The site on this bacterial putative pterin-4-alpha-carbinolamine dehydratase poses a problem of mixed chemistry. Aromatic and aliphatic side chains lie among polar and charged ones on a helical surface, next to a hydrophobic C-terminal tail. A binder, here a nanobody, has to cover the greasy parts without stranding polar groups away from water. All structures are computed rather than measured, and each change in binding reflects how a structure prediction model rates that variant's interface.

Target sequence: MSKLSERMSKPQPAGTPPLAQAKIDEYLKQVPGWEHRDGAIRKTYSFKNYYETVAFVNMVAWIAHREDHHPEMLMGYNKCQVAWNTHSVGGISMNDFICAAKIESLCLI

Starting nanobody: EVQLVESGGGLVQPGRSLTLSCAASGSTFSDYIEGWYRQAPGKQRELVAAIGPSLKMAADSVKGRFTISRDNAKNSIYLQMNSLRPEDTALYYCARVLVFDLNKEYWGQGTQVTVSS

The two are predicted to dock like this:
């Protein structure tokens, strides 16, 4: 059985519709702490200091680079909100959940 | 030019362990994010484990079995692979990317790990 974090995101063909709300609700159960709000799935992470926040942002950036799917990130000195959506489908796609699940695999050293 | 060289692959029986090593040369160690990827025949390359300045991760499929570590003095990273399974069979690559410049991404040539009876 393949978990979301073990999947690879794939380019969405032209005309691909966004996930239906029922599917979004289903996948949100697999990424605890994420919510669907304002056209994206979102989670805010908290850190001890700015160094850890920047380290998190850099790791997320590499994950995004390798998935060829990129989030919006709003970072402060000890917090970062990560938001995923898929402009090419006009909503939420499987790629948004795949990337969110990969971020959930991160842990502080 | 950064060069990455993997070692430690081989043929092992299920349940056994291997340690993969990845040594870097060419540039001084700096703020890199480093990791292990693997590619099984007919599948896409997938992230196995990654380590940065204050964070690390392991893919859910290997969590609890594989541990990534870094030795800055030796400019090397390691992947300790315990409780190996046939589905871990793959070509394992190490990679590093320069923090703040994702176009400076470097890859090794890979080391084969084969888990079979």
């Amino acid at each position: 059985m393949s978990k979301l974090s073990e999947r690879m995101s794939k380019p969405q063909p032209a005309g691909t519709p966004p996930l239906a709300q029922a599917k979004i609700d289903e996948y949100l159960k697999q990424v605890p702490g994420w919510e669907h709000r304002d056209g994206a799935i979102r989670k805010t992470y908290s850190f001890k200091n700015y160094y850890e926040t920047v380290a998190f942002v850099n790791m997320v950036a590499w994950i995004a680079h390798r998935e060829d799917h990129h989030p919006e990130m709003l970072m402060g000195y000890n917090k970062c909100q990560v938001a995923w959506n898929t402009h090419s489908v006009g909503g939420i796609s499987m790629n948004d959940f795949i990337c969110a699940a990969k971020i959930e695999s991160l842990c502080l050293i | 030019e950064v060069q990455l060289v993997e070692s430690g692959g081989g043929l092992v029986q299920p349940g056994r362990s291997l340690t993969l090593s990845c040594a870097a040369s060419g540039s001084t160690f700096s703020d890199y994010i480093e990791g292990w990827y693997r590619q099984a025949p007919g599948k896409q390359r997938e992230l196995v484990a990654a380590i940065g300045p204050s964070l690390k991760m392991a893919a859910d499929s290997v969590k609890g079995r594989f541990t990534i570590s870094r030795d800055n003095a030796k400019n090397s990273i390691y992947l300790q692979m315990n409780s190996l399974r046939p589905e871990d069979t793959a070509l394992y690559y190490c990679a590093r990317v320069l923090v703040f410049d994702l176009n400076k991404e470097y890859w090794g040539q890979g080391t084969q790990v084969t888990v079979s009876s």

Residues are numbered sequentially along each chain, not by an antibody scheme. In the starting model, the binder's CDR2 runs along the target's tail, while CDR1, CDR3 and several framework residues meet the helix bearing target Met59, Trp62 and Arg66.

## Trial 1: L102T

Binder Leu102, in CDR3, rests against Ala61, Trp62 and His65 of the target helix. Once L102T is made, the binder is predicted to grip the target more loosely than the starting design does. The variant cannot be placed reliably, so its contacts are unknown. Threonine is shorter and more polar, and probably covers this patch less well.

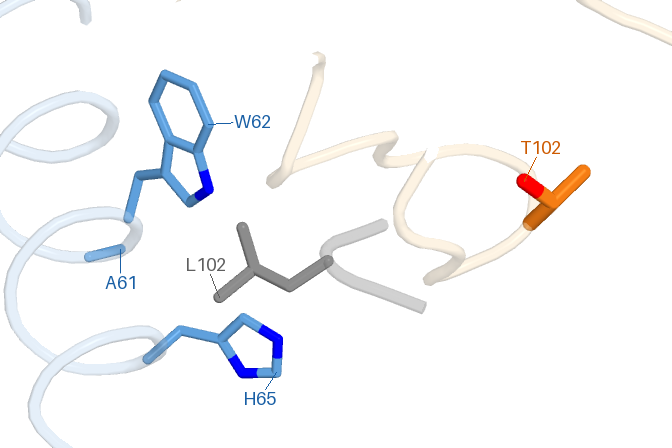
L102T laid onto the earlier pose, with the old side chain gray, the new one orange, and target Ala61, Trp62 and His65 blue. In every panel, a dashed line is a polar contact in that particular model; a bond that most other predictions lack is treated as absent in the text.

## Trial 2: S54W

Ser54 in the binder's CDR2 shares a backbone hydrogen bond with target Ile109. Under S54W, predicted binding is worse. No dependable pose emerges, but a plausible reading is that an indole is too bulky to sit where the two backbones meet.

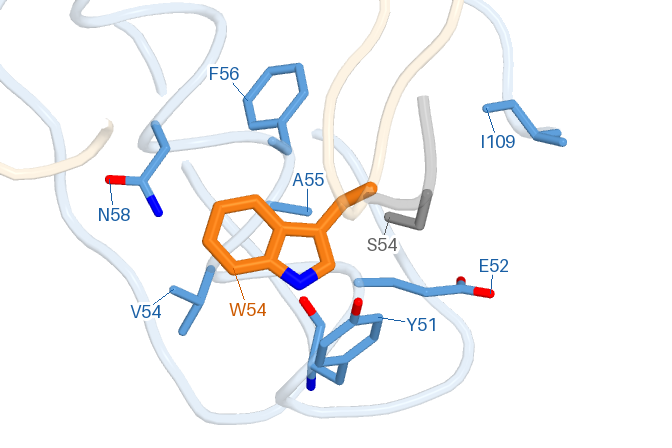
S54W laid onto the earlier pose, among target residues including Glu52, Ala55, Phe56 and Ile109.

## Trial 3: D31T

Binder Asp31, in CDR1, has no consistent contact with the target. If D31T is applied, binding is expected to go up, and this variant becomes the best design so far. Threonine makes no lasting contact either, so the contacts do not explain the gain. Removing a charge or changing the loop's preferred shape may contribute.

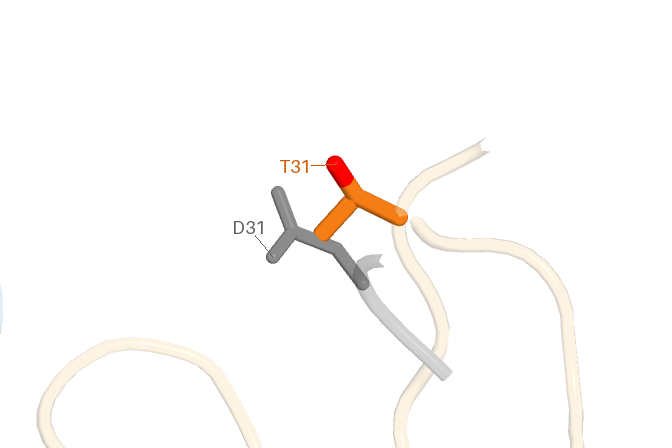
D31T, with no target residue near enough to be drawn.

## Trial 4: G52N

Gly52 in the binder's CDR2 has no side chain and no regular partner on the target. G52N is expected to raise affinity, and it is carried forward with D31T. The asparagine hydrogen-bonds to the backbone of target Ala55 and lies against target Met59. Elsewhere, binder Leu47 gains contact with target Arg66, and binder Ser54 with target Glu52. The amide probably helps by fastening CDR2 to a fixed point on the helix.

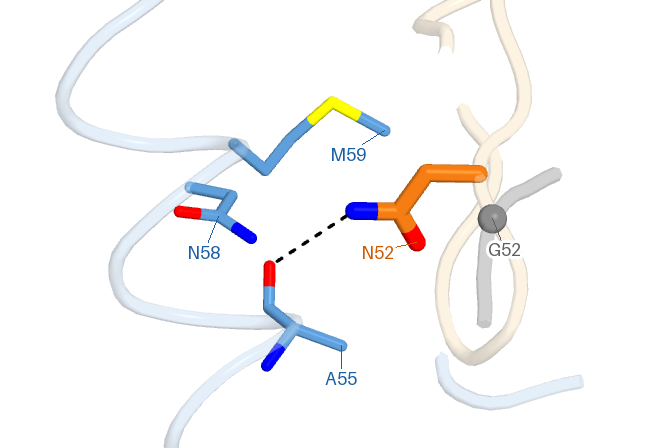
G52N beside target Ala55, Asn58 and Met59.

## Trial 5: I51F

Binder Ile51, in CDR2, leans on the target's terminal residue, Ile109. I51F is likely a large setback relative to D31T+G52N. Phenylalanine finds no stable contact with the target, although binder Met57 now reaches target Met59. A flat ring apparently cannot reproduce the fit of a branched aliphatic side chain here, even though both are hydrophobic.

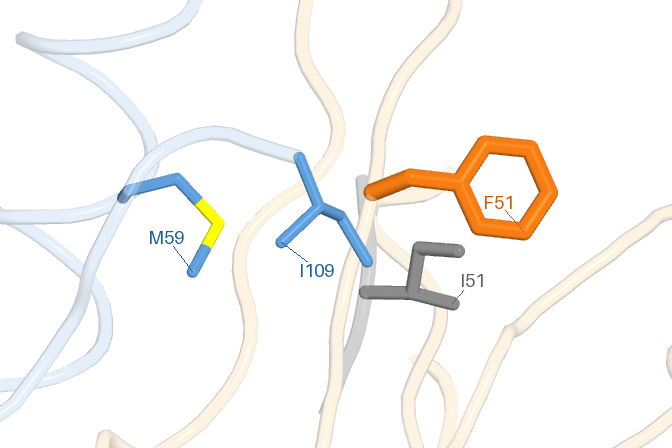
I51F with target Met59 and Ile109.

## Trial 6: N52F

Binder Asn52 bonds to the backbone of target Ala55 and touches target Met59. With N52F made, the modelled grip is looser than that of the best design so far. The ring touches Ala55 but cannot form the hydrogen bond. The pose shifts: binder Leu47 and Ala50 leave target Trp62, and binder Tyr37 meets it instead. This suggests that the bond helps set how the framework sits on the helix.

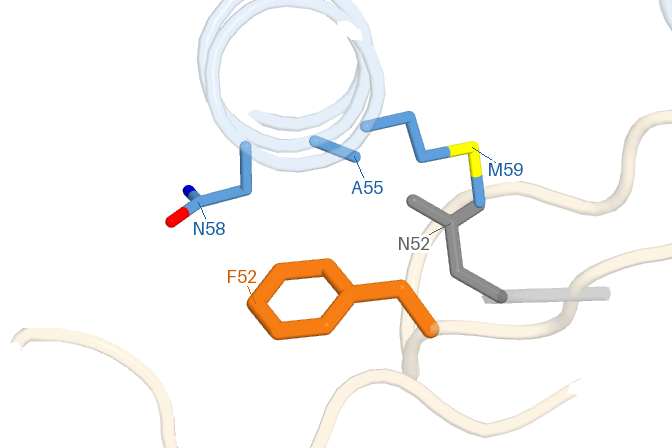
N52F near target Ala55, Asn58 and Met59.

## Trial 7: L55T

Leu55 in the binder's CDR2 nestles among target Phe56, Met59 and Leu108, between helix and tail. Under L55T, computed binding is far worse. Of those partners, threonine keeps only Leu108, and binder Leu47 also loses target Arg66. The likely cause is that a short, polar side chain leaves this hydrophobic hollow underfilled.

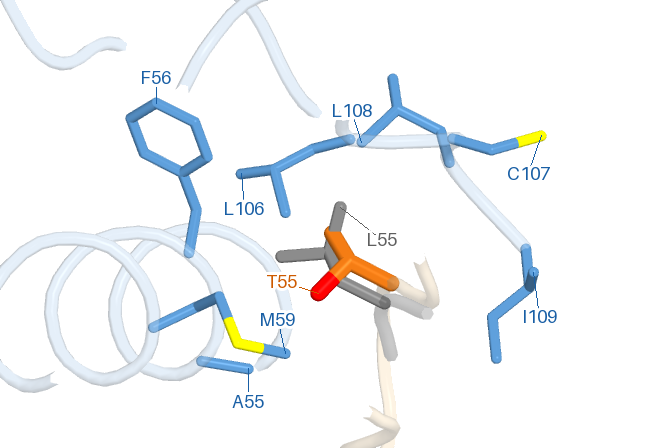
L55T among target residues including Phe56, Met59 and Leu108.

## Trial 8: I33L

Binder Ile33, in CDR1, lies across target Met59 and Trp62. If I33L is applied, binding is predicted to fall sharply. Leucine touches the same residues, but the pose moves. Binder Leu47 and Ala50 lose target Trp62, and binder Arg45 comes near the like charge of target Arg66. Moving the side chain's branch point seems enough to reseat the binder less favorably.

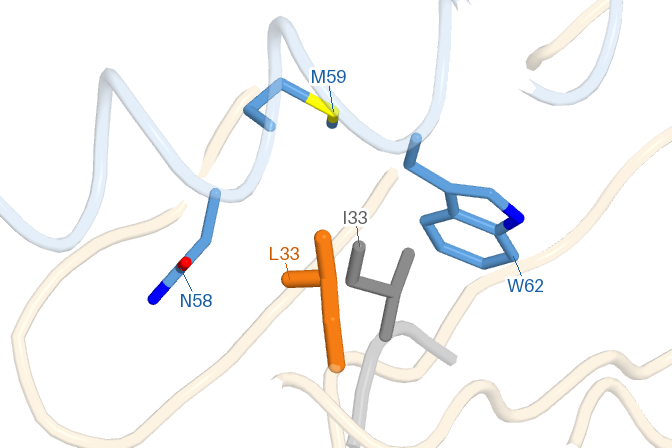
I33L with target Asn58, Met59 and Trp62.

## Trial 9: S54F

Binder Ser54 now touches target Glu52 as well as pairing with the backbone of target Ile109. S54F is expected to lower affinity greatly. The ring reaches target Phe47, Glu52, Ala55, Phe56, Cys107 and Ile109, and the backbone bond switches to target Leu108. In the shifted pose, binder Thr31 meets the helix, but binder Ile51 loses target Ile109 and binder Asn52 loses target Met59. Making room for the ring probably costs more than its new contacts return, in keeping with the tryptophan result.

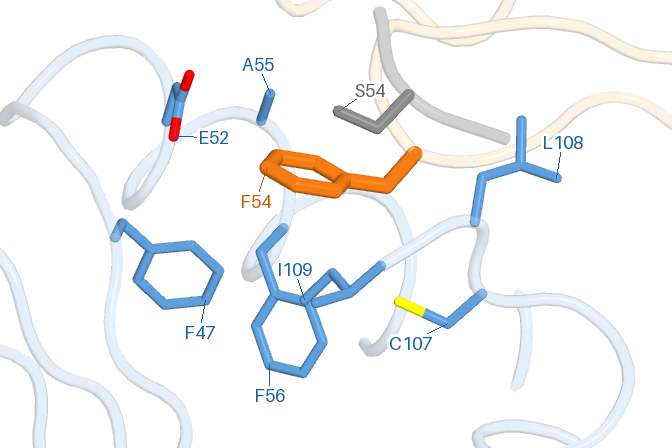
S54F with the old binder laid onto the new pose, among target residues including Phe47, Phe56, Leu108 and Ile109.

## Trial 10: F100A

Binder Phe100, in CDR3, has no persistent target contact in the best design so far. F100A is likely an improvement, and D31T+G52N+F100A is carried forward. Alanine does not engage the target either, so the contacts leave this gain unexplained. Shedding an unused ring might let the loop settle more easily.

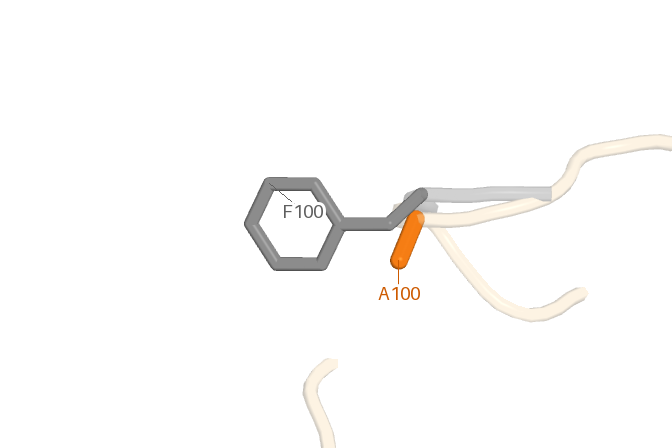
F100A, with no target residue close enough to show.

## Trial 11: N52L

Binder Asn52 still links to the target's Ala55 backbone and rests on its Met59. Once N52L is made, the binder is predicted to hold the target more loosely than the best design so far does. Leucine touches only Ala55, the pose shifts, and binder Leu47 comes away from target Trp62 and Arg66. Leucine resembles asparagine in shape, which points to the missing amide as the cause.

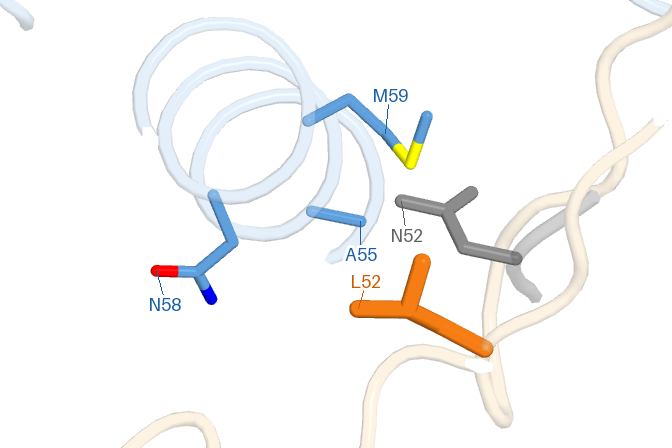
N52L alongside target Ala55, Asn58 and Met59.

## Trial 12: N52I

This swap puts a beta-branched side chain where binder Asn52 meets target Ala55 and Met59. Under N52I, modelled binding is worse. Isoleucine contacts target Ala55, Asn58 and Met59, but the hydrogen bond is gone and the binder shifts, taking its Leu47 and Ala50 off target Trp62. Broader packing does not appear to replace a directional bond.

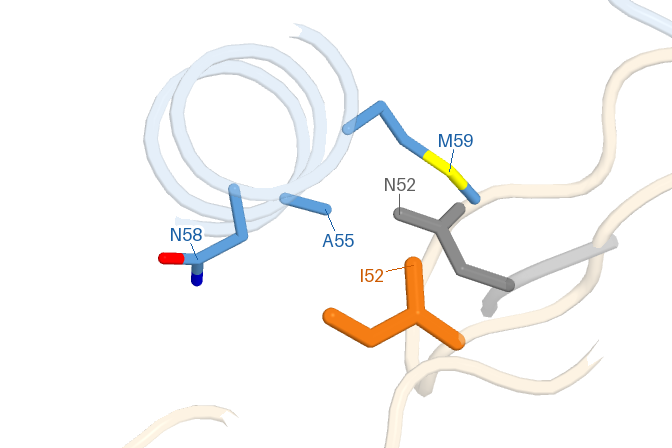
N52I with target Ala55, Asn58 and Met59.

## Trial 13: I51P

Binder Ile51 sits against target Ile109 at the start of CDR2. If I51P is applied, computed binding drops steeply. There is no trustworthy pose from which to read contacts. Proline lacks a backbone NH and restricts the chain's angles, so it may distort the strand leading into CDR2 while also giving up isoleucine's fit against the tail.

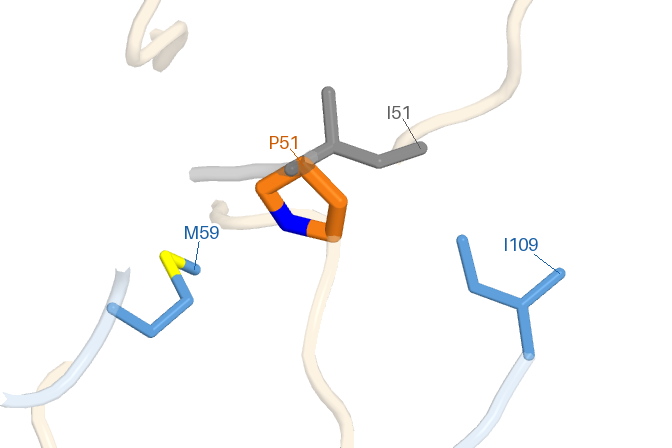
I51P laid onto the earlier pose, near target Met59 and Ile109.

## Trial 14: L102H

Binder Leu102 covers target Ala61, Trp62 and His65, and its backbone hydrogen-bonds to that histidine. L102H is expected to lower affinity by a wide margin. The new side chain has no settled contact, and binder Val99 loses target Asn58. Together with L102T, this suggests that the patch needs a nonpolar side chain to hold CDR3 against it.

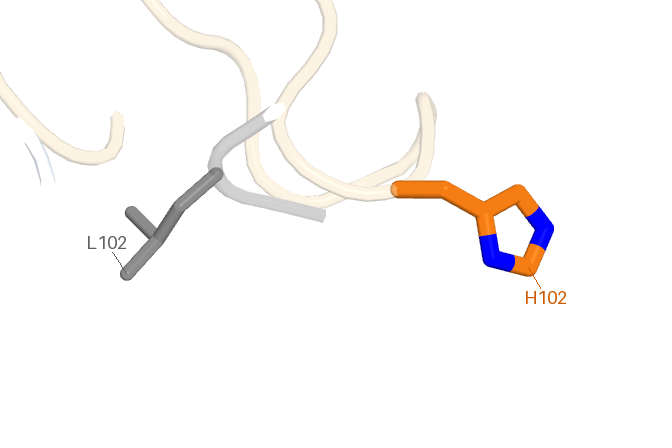
L102H with the old binder laid onto the new pose and no target residue close enough to draw.

## Trial 15: N103D

Asn103 in the binder's CDR3 hydrogen-bonds to target His65. N103D is likely a wash, and the best design so far keeps asparagine. Aspartate also bonds to His65. The two side chains are similar in size and both offer an acceptor oxygen, which may be why the added charge matters little.

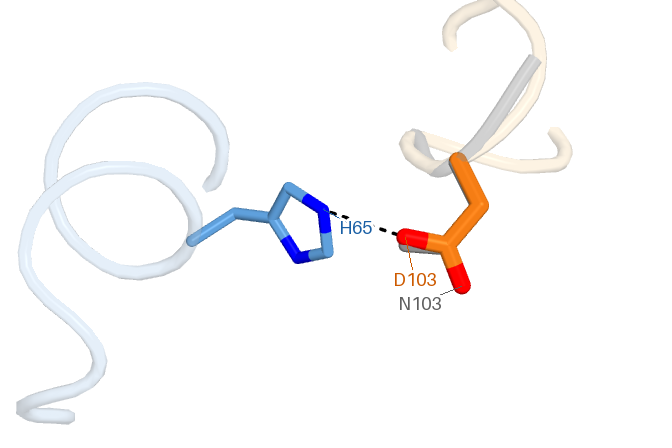
N103D beside target His65.

## Trial 16: P53Y

Binder Pro53, in CDR2, only grazes target Ile109. With P53Y made, the predicted grip is far looser than that of the best design so far. Tyrosine lies against target Ala55, and binder Asn52 trades its bond to that residue's backbone for one to target Asn58. Binder Ser54 also loses target Glu52. Proline probably matters by keeping the turn compact and its neighbors well aimed.

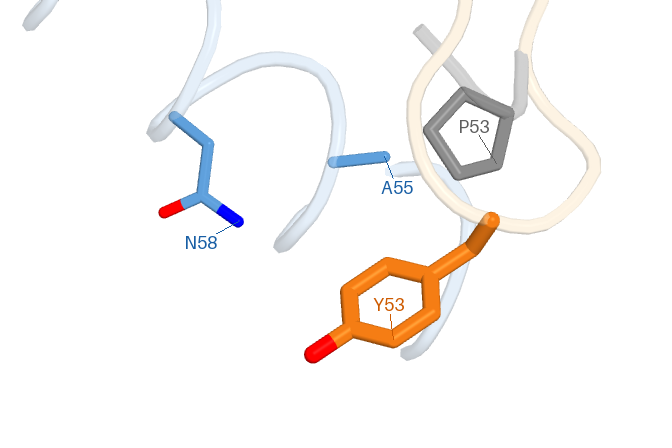
P53Y near target Ala55 and Asn58.

## Trial 17: N52D

Binder Asn52, bonded to target Ala55 and touching target Met59, is exchanged for its acidic counterpart. Under N52D, predicted binding is worse. Aspartate touches Ala55 without bonding to it, and the pose shifts, with binder Leu47 and Ala50 again leaving target Trp62. A carboxylate cannot donate a hydrogen bond to a backbone carbonyl. A missing donor is thus the simplest inference covering glycine, phenylalanine, leucine, isoleucine and aspartate here.

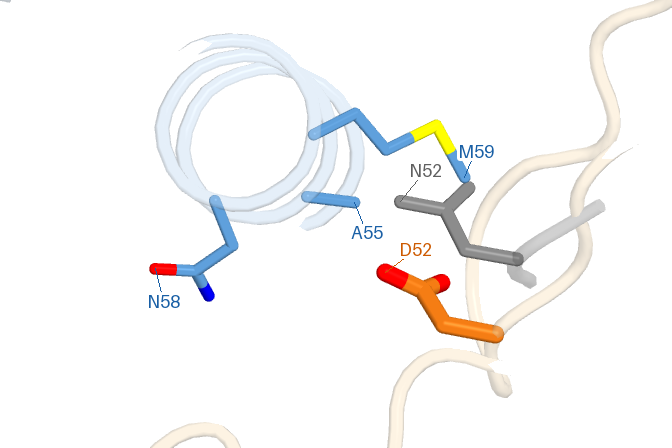
N52D next to target Ala55, Asn58 and Met59.

## The best design and what the target wants

The best design overall is D31T+G52N+F100A. It ranks far above the start, and its interface is predicted with confidence.

Final sequence: EVQLVESGGGLVQPGRSLTLSCAASGSTFSTYIEGWYRQAPGKQRELVAAINPSLKMAADSVKGRFTISRDNAKNSIYLQMNSLRPEDTALYYCARVLVADLNKEYWGQGTQVTVSS

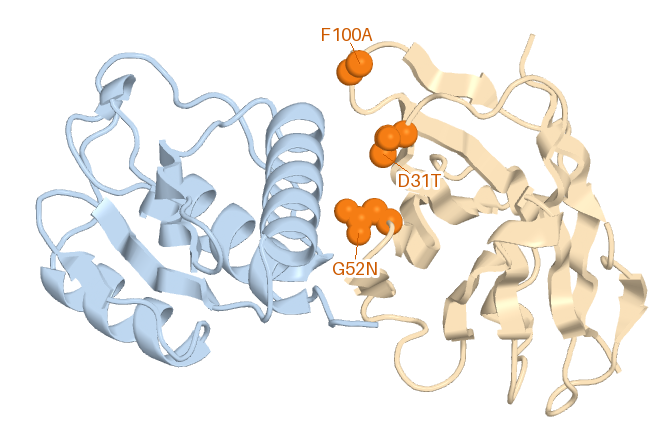
The whole final complex, with the target pale blue, the binder pale orange and the side chains that differ from the start as orange spheres.

The predictions favor closely fitted aliphatic side chains on the target's hydrophobic surfaces. Binder Ile33 covers target Met59 and Trp62, and binder Ile51 meets target Ile109. Binder Leu55 fills the space among target Phe56, Met59 and Leu108, while binder Leu102 lies on target Ala61, Trp62 and His65. Shape appears to count as much as hydrophobicity, since even leucine is a poor substitute at binder position 33.

The favored CDR2 has asparagine at 52 to bond with the target's Ala55 backbone, followed by compact Pro53 and Ser54. The backbones of binder Ser54 and Lys56 pair with target Ile109 and Cys107, respectively, in a pose that keeps binder Leu47 and Ala50 on target Trp62. Elsewhere on the binder, position 103 accepts asparagine or aspartate, and Thr31 and Ala100 are preferred for reasons the contacts do not reveal.

The predictions argue against polar swaps at binder positions 55 and 102, aromatic rings at 51 through 54, proline at 51, and giving up the hydrogen-bond donor at 52. Extra contacts at one residue deserve caution when they come with a shift of the whole binder.